User: A lipocalin-like domain-containing protein from Hyphomicrobiales offers a mixed site: nonpolar side chains on its strands, with polar and charged ones nearby. How can a minibinder cover the former without leaving the latter unsatisfied?

The target sequence is MAPTLPAPASLRRTSTPSRIPVRPNGPREPFASRWRMTSLQITDSQGKKADVPYSGQVIFSQSGTLSVQAMDQDPAAKPTTYTANGYEAYYGPVAIDEEKSTFTITVESSLVRNLIGQELQRVFEVAGDHLVITPVDPEEGWRVTYERL

The starting binder is KKYRLKTKNLEVDVKIPDSGPFGIFASPKSQKKLLDFLEKAFEEYDVDEESKKLLDEIEKDSKNGRIYLDDLMELLDKLKKNDNFSVEEISQ

Model: It begins with both kinds of contact. The binder's Phe22 rests against target Leu40, Tyr54 and Val144, and its Pro21 against Trp142. Its Arg66 forms a salt bridge with target Asp72, its Lys15 with Asp137, and its Glu57, Asp61 and Asp71 with Lys78. All structures and binding effects here are computed, not measured. Each mutant of the binder is compared with the baseline, the best design so far.

User: I'm curious whether aspartate 61 to leucine leaves the target bound more firmly.

Model: No, just as firmly, by prediction. Asp61, in the second helix, gives up its salt bridge to target Lys78, and leucine finds no lasting partner. That bridge seems dispensable, though new contacts from binder Phe22 and Ala26 may compensate. The baseline stays.

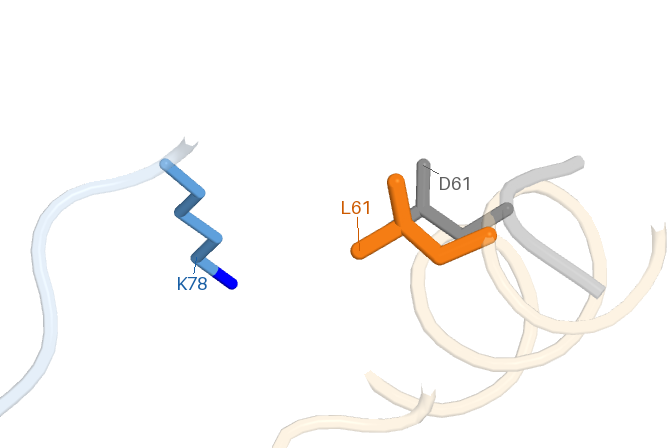
Aspartate 61 to leucine near target Lys78, with the old side chain gray, the new one orange and target residues blue. Each close-up shows one of several predicted models, with close polar atoms joined by dashes; the text follows the consensus of the predictions, so the two can differ.

User: Would glutamate 57 to lysine, with aspartate 70 to asparagine, outcompete the baseline?

Model: No, it is predicted to lose, and its placement becomes uncertain. Glu57 pairs with target Lys78, so a lysine there could repel it, while Asp70 only grazes target Pro79, Thr80 and Thr81. Neither substitution can be blamed separately.

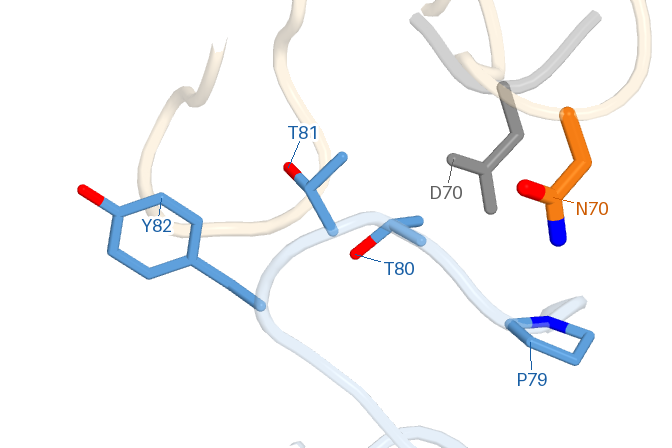
Aspartate 70 to asparagine, with target Pro79, Thr80, Thr81 and Tyr82.

User: What's the verdict on arginine 66 to serine?

Model: Unfavourable, with weaker predicted binding and no reliable pose. Arg66 reaches from a loop to target Asp72. Serine is short and uncharged, so losing that salt bridge is the likely cause.

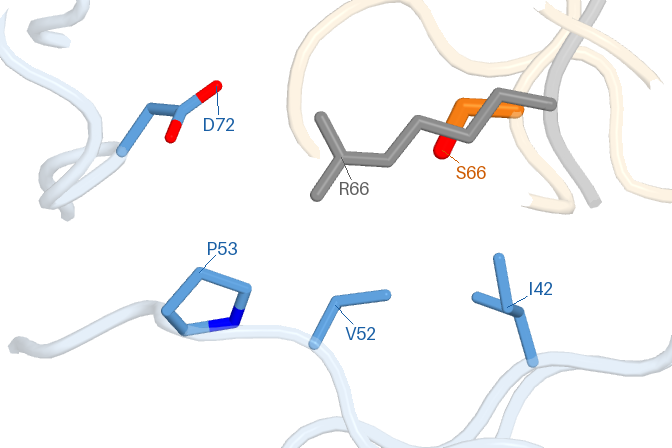
Arginine 66 to serine, with target Ile42, Val52, Pro53 and Asp72.

User: What is the expected affinity change for alanine 26 to lysine plus leucine 69 to isoleucine?

Model: None to speak of is expected. Ala26 brushes the target around Glu140, and lysine lies against that glutamate without forming a salt bridge. Neither leucine nor isoleucine at 69, in the third helix, keeps a target contact. The pair is dropped.

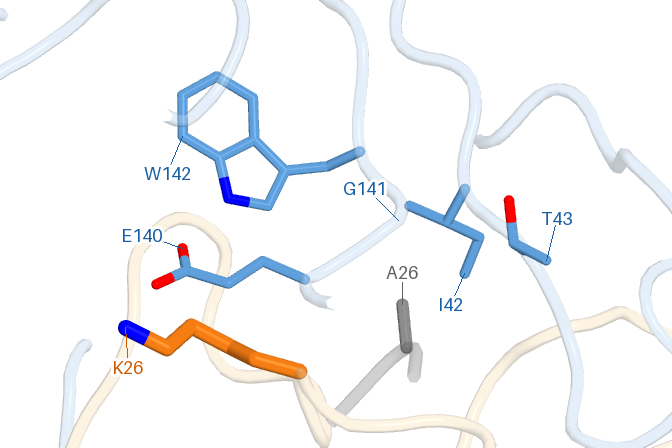
Alanine 26 to lysine, with target Ile42, Thr43, Glu140, Gly141 and Trp142.

User: Does alanine 26 to proline, with aspartate 70 to glutamate, make the binder less effective?

Model: No, it is modelled as equally effective. Proline loses alanine's light contacts, and Glu70 just reaches target Pro79. Binder Lys15 and Asp61 lose their salt bridges while Phe22 gains a backbone hydrogen bond to target Tyr54, perhaps an even trade. Neither substitution is kept.

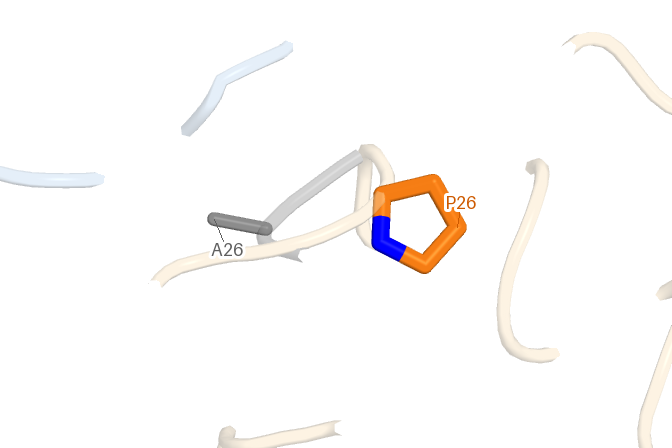
Alanine 26 to proline, with the old binder laid onto the new pose and no target residue close enough to draw.

User: Is the target held more firmly with phenylalanine 22 to isoleucine and alanine 26 to glycine?

Model: No, less firmly in the prediction, which settles on no clear pose. Isoleucine may fit target Leu40, Tyr54 and Val144 less well than a flat ring, and glycine may loosen the binder's loop. Their effects can't be separated.

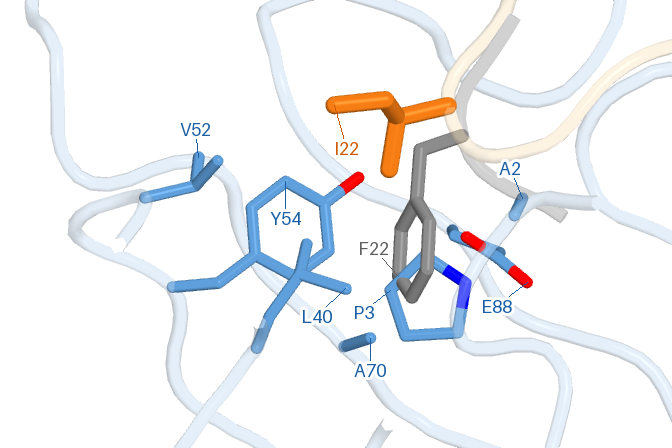
Phenylalanine 22 to isoleucine, with target residues including Leu40, Val52, Tyr54 and Ala70.

User: Would aspartate 70 to glutamate alone outcompete the baseline?

Model: Plausibly not; they are predicted to be evenly matched. The longer acid skims target Pro79 but no longer Thr80 or Thr81. Binder Ile24 gains contact with target Trp142, while Lys15 loses its salt bridge. The starting design remains the baseline.

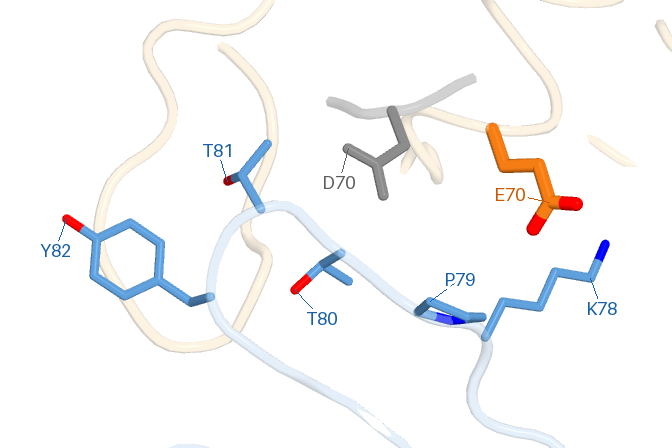
Aspartate 70 to glutamate, with target Lys78 through Tyr82.

User: What's the verdict on aspartate 18 to methionine with tyrosine 68 to lysine?

Model: Neutral, with predicted binding unchanged. Tyr68 lies against target Lys78 and Thr80, whereas lysine only grazes Thr80. Met18 lightly meets target Tyr82, where aspartate has no regular partner. New contacts from binder Pro17, Ser19 and Phe22 may offset the lost ring. The pair is set aside.

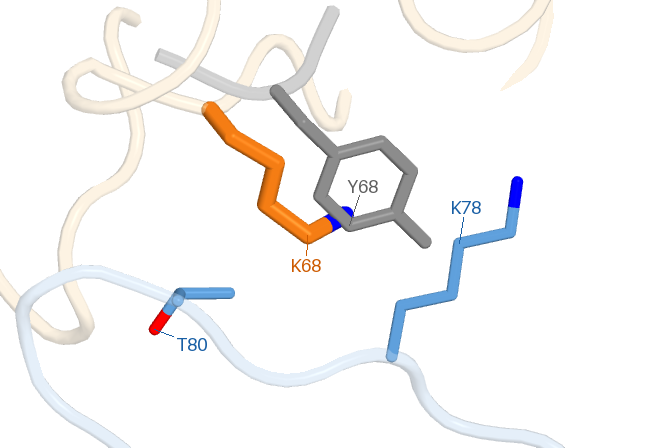
Tyrosine 68 to lysine, with target Lys78 and Thr80.

User: How is affinity expected to change with glycine 23 to methionine and alanine 26 to asparagine?

Model: A large decrease is predicted, with no dependable pose. Gly23 sits on a strand close to target Tyr82, where there may be no room for a side chain. Asparagine, replacing alanine near target Glu140, could also contribute.

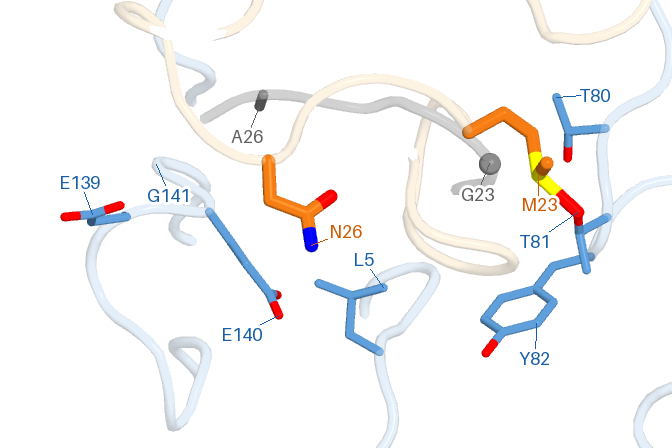
Glycine 23 to methionine and alanine 26 to asparagine, with target residues including Tyr82 and Glu140.

User: Does leucine 69 to glutamate render the binder less effective?

Model: No, far more effective by prediction, and this becomes the baseline. Leucine has no lasting target contact and glutamate only brushes target Thr81, so direct contact explains little. The binder may seat differently: its Phe22 backbone hydrogen-bonds to target Tyr54, Ile24 meets Trp142, and Pro28 meets Glu140. The Lys15 and Asp61 salt bridges disappear.

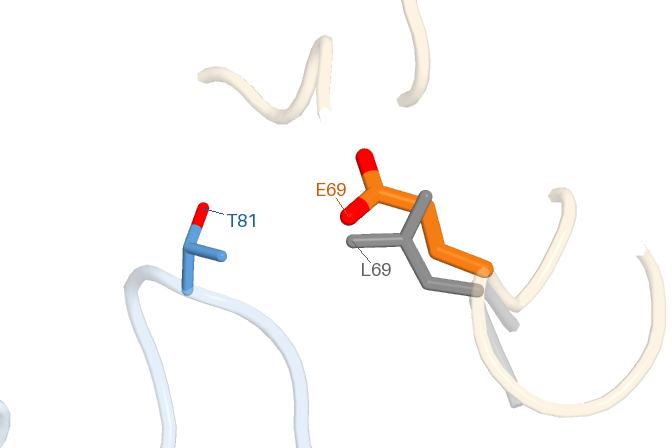
Leucine 69 to glutamate near target Thr81, with the old binder laid onto the new pose.

User: I'm curious whether phenylalanine 22 to methionine gives a firmer hold.

Model: No, the predicted hold is much weaker. The ring now touches target Leu40, Tyr54, Ala70, Trp142 and Val144. Methionine keeps Leu40 and Tyr54 and adds Val52, but loses the rest, and its backbone bonds to Thr80 instead of Tyr54 and Glu88. A flexible nonpolar chain apparently can't fill the ring's place.

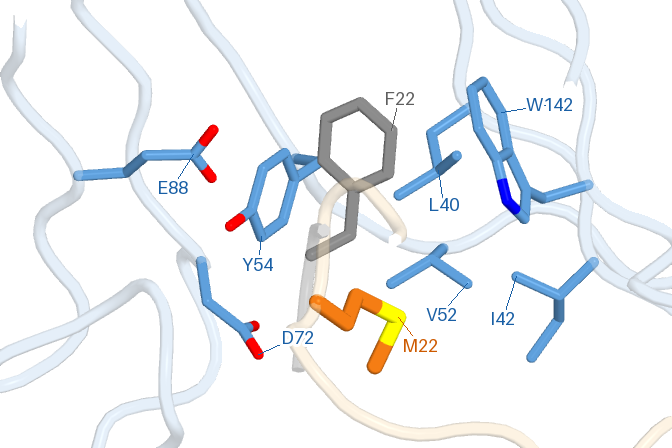
Phenylalanine 22 to methionine, with target residues including Leu40, Val52, Tyr54 and Trp142.

User: Would aspartate 70 to glutamate outcompete the current baseline?

Model: Yes, it is predicted to, and it is carried forward. Aspartate skims target Pro79; glutamate also reaches Lys78, without a salt bridge, and binder Tyr68 gains contact with target Ala77. The same substitution is neutral in the starting design, so its benefit seems to depend on Glu69.

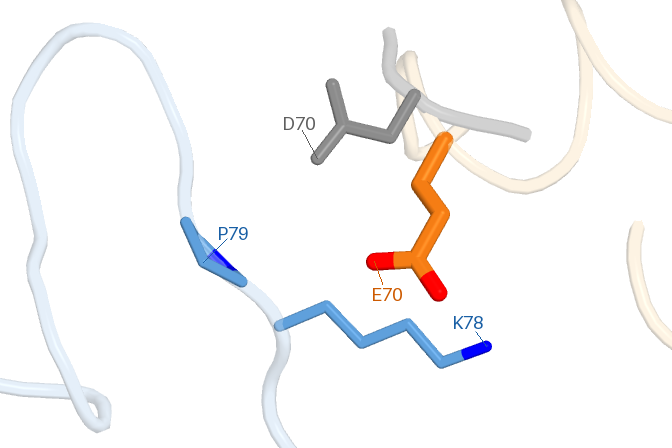
Aspartate 70 to glutamate, with target Lys78 and Pro79.

User: What's the verdict on leucine 35 to glutamine?

Model: Strongly unfavourable for predicted binding. Leu35, in the first helix, hardly meets target Ser45, whereas glutamine hydrogen-bonds to it; binder Pro17 leaves target Thr81. These contacts don't explain so large a loss. Leucine may support the binder's own fold.

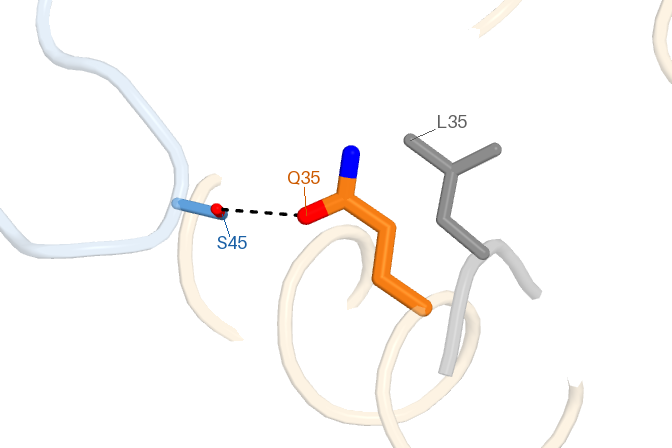
Leucine 35 to glutamine, with target Ser45.

User: What affinity change is expected for proline 17 to phenylalanine?

Model: A large computed decrease. This loop proline rests on target Thr81, but phenylalanine lies against Glu140 instead. Binder Ser19 and Phe22 lose backbone hydrogen bonds to target Thr81 and Tyr54, respectively, suggesting that the bulky replacement shifts the whole segment.

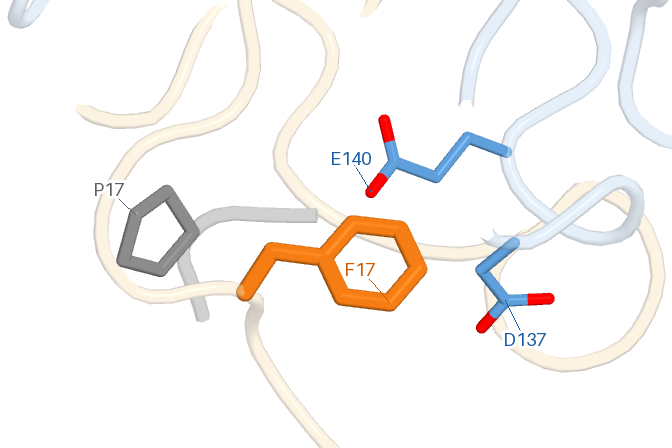
Proline 17 to phenylalanine near target Asp137 and Glu140, with the old binder laid onto the new pose.

User: Does phenylalanine 22 to histidine make the binder less effective?

Model: Yes, far less, as modelled. Histidine keeps the backbone bonds and adds a hydrogen bond to target Glu88, but loses contact with Met37, Ala70, Trp142 and Val144. A smaller, polar ring probably leaves this nonpolar patch poorly covered.

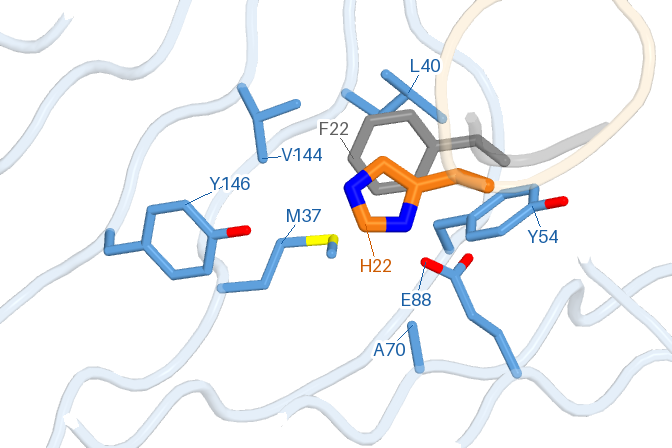
Phenylalanine 22 to histidine, with target residues including Met37, Leu40, Tyr54, Glu88 and Val144.

User: Is the target bound more firmly with serine 19 to aspartate and asparagine 84 to aspartate?

Model: Yes, more firmly by prediction, and both enter the baseline. Ser19, on a strand, hydrogen-bonds to target Thr81. Aspartate gives up the bond from its own backbone, but still bonds to the threonine's backbone and side chain, and nestles against Thr80 and Thr81. Position 84 has no steady target contact either way. Asp19 is the likelier contributor, though neither is tested alone.

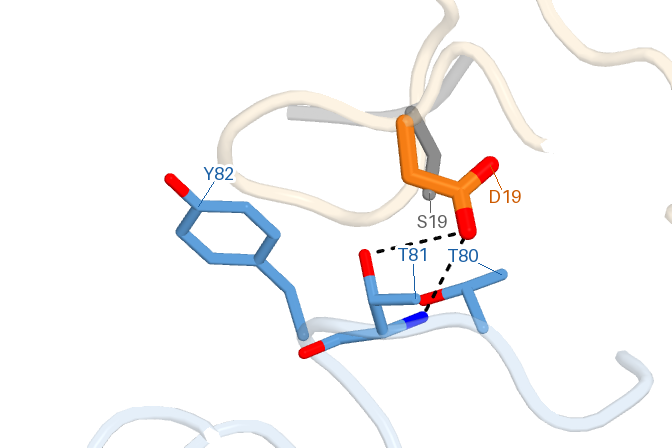
Serine 19 to aspartate, with target Thr80, Thr81 and Tyr82.

User: Would glutamine 31 to asparagine outcompete the baseline?

Model: No, it is predicted to lose heavily. The shorter amide, in the first helix, presses against target Ser45, which glutamine only grazes. Binder Phe25 loses target Asp44 and Ser45, and Asp19 loses a hydrogen bond to Thr81. The closer contact may disturb the neighbouring fit.

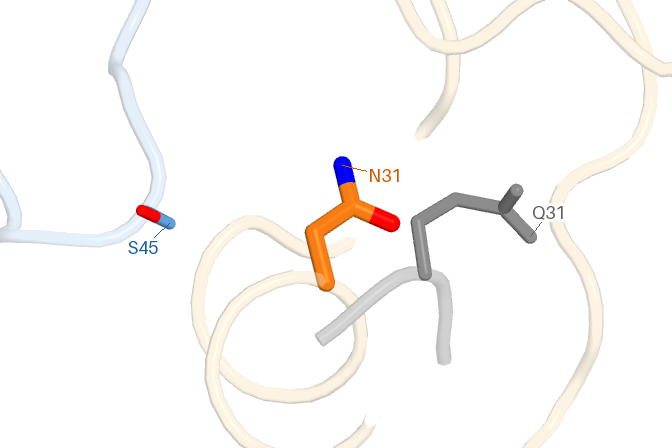
Glutamine 31 to asparagine, with target Ser45.

User: Which design is best overall?

Model: The one combining serine 19 to aspartate, leucine 69 to glutamate, aspartate 70 to glutamate and asparagine 84 to aspartate. It is predicted to bind far better than the start, with a confidently modelled interface.

Its sequence is KKYRLKTKNLEVDVKIPDDGPFGIFASPKSQKKLLDFLEKAFEEYDVDEESKKLLDEIEKDSKNGRIYEEDLMELLDKLKKNDDFSVEEISQ

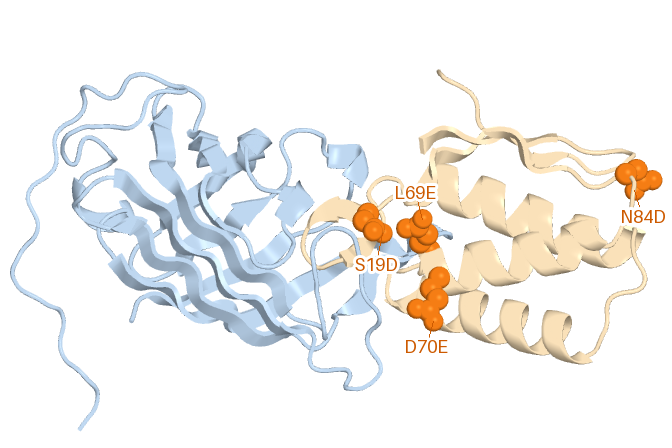
The final complex, with the target pale blue, the binder pale orange and side chains that differ from the start as orange spheres.

User: So what does this target want from a binder?

Model: The predictions favour a large nonpolar ring at binder position 22, against target Leu40, Tyr54, Ala70, Trp142 and Val144, with backbone hydrogen bonds to Tyr54 and Glu88. Nonpolar Pro21 and Ile24 help cover target Trp142, and Phe25 lies against Asp44 and Ser45.

Around that centre, they favour a long positive side chain at 66 for target Asp72, a small hydrogen-bonding one at 19 for Thr81, and glutamates at 69 and 70, which seem to act indirectly. Binder Asp71 pairs with target Lys78 and Lys29 with Glu139, though neither is tested by substitution.

They disfavour methionine or histidine at 22, serine at 66, phenylalanine at 17, asparagine at 31 and glutamine at 35. Bulk at 23 and a positive charge at 57 are suspect, but appear only in paired substitutions. An added hydrogen bond, as at 22 or 35, does not by itself bring stronger predicted binding.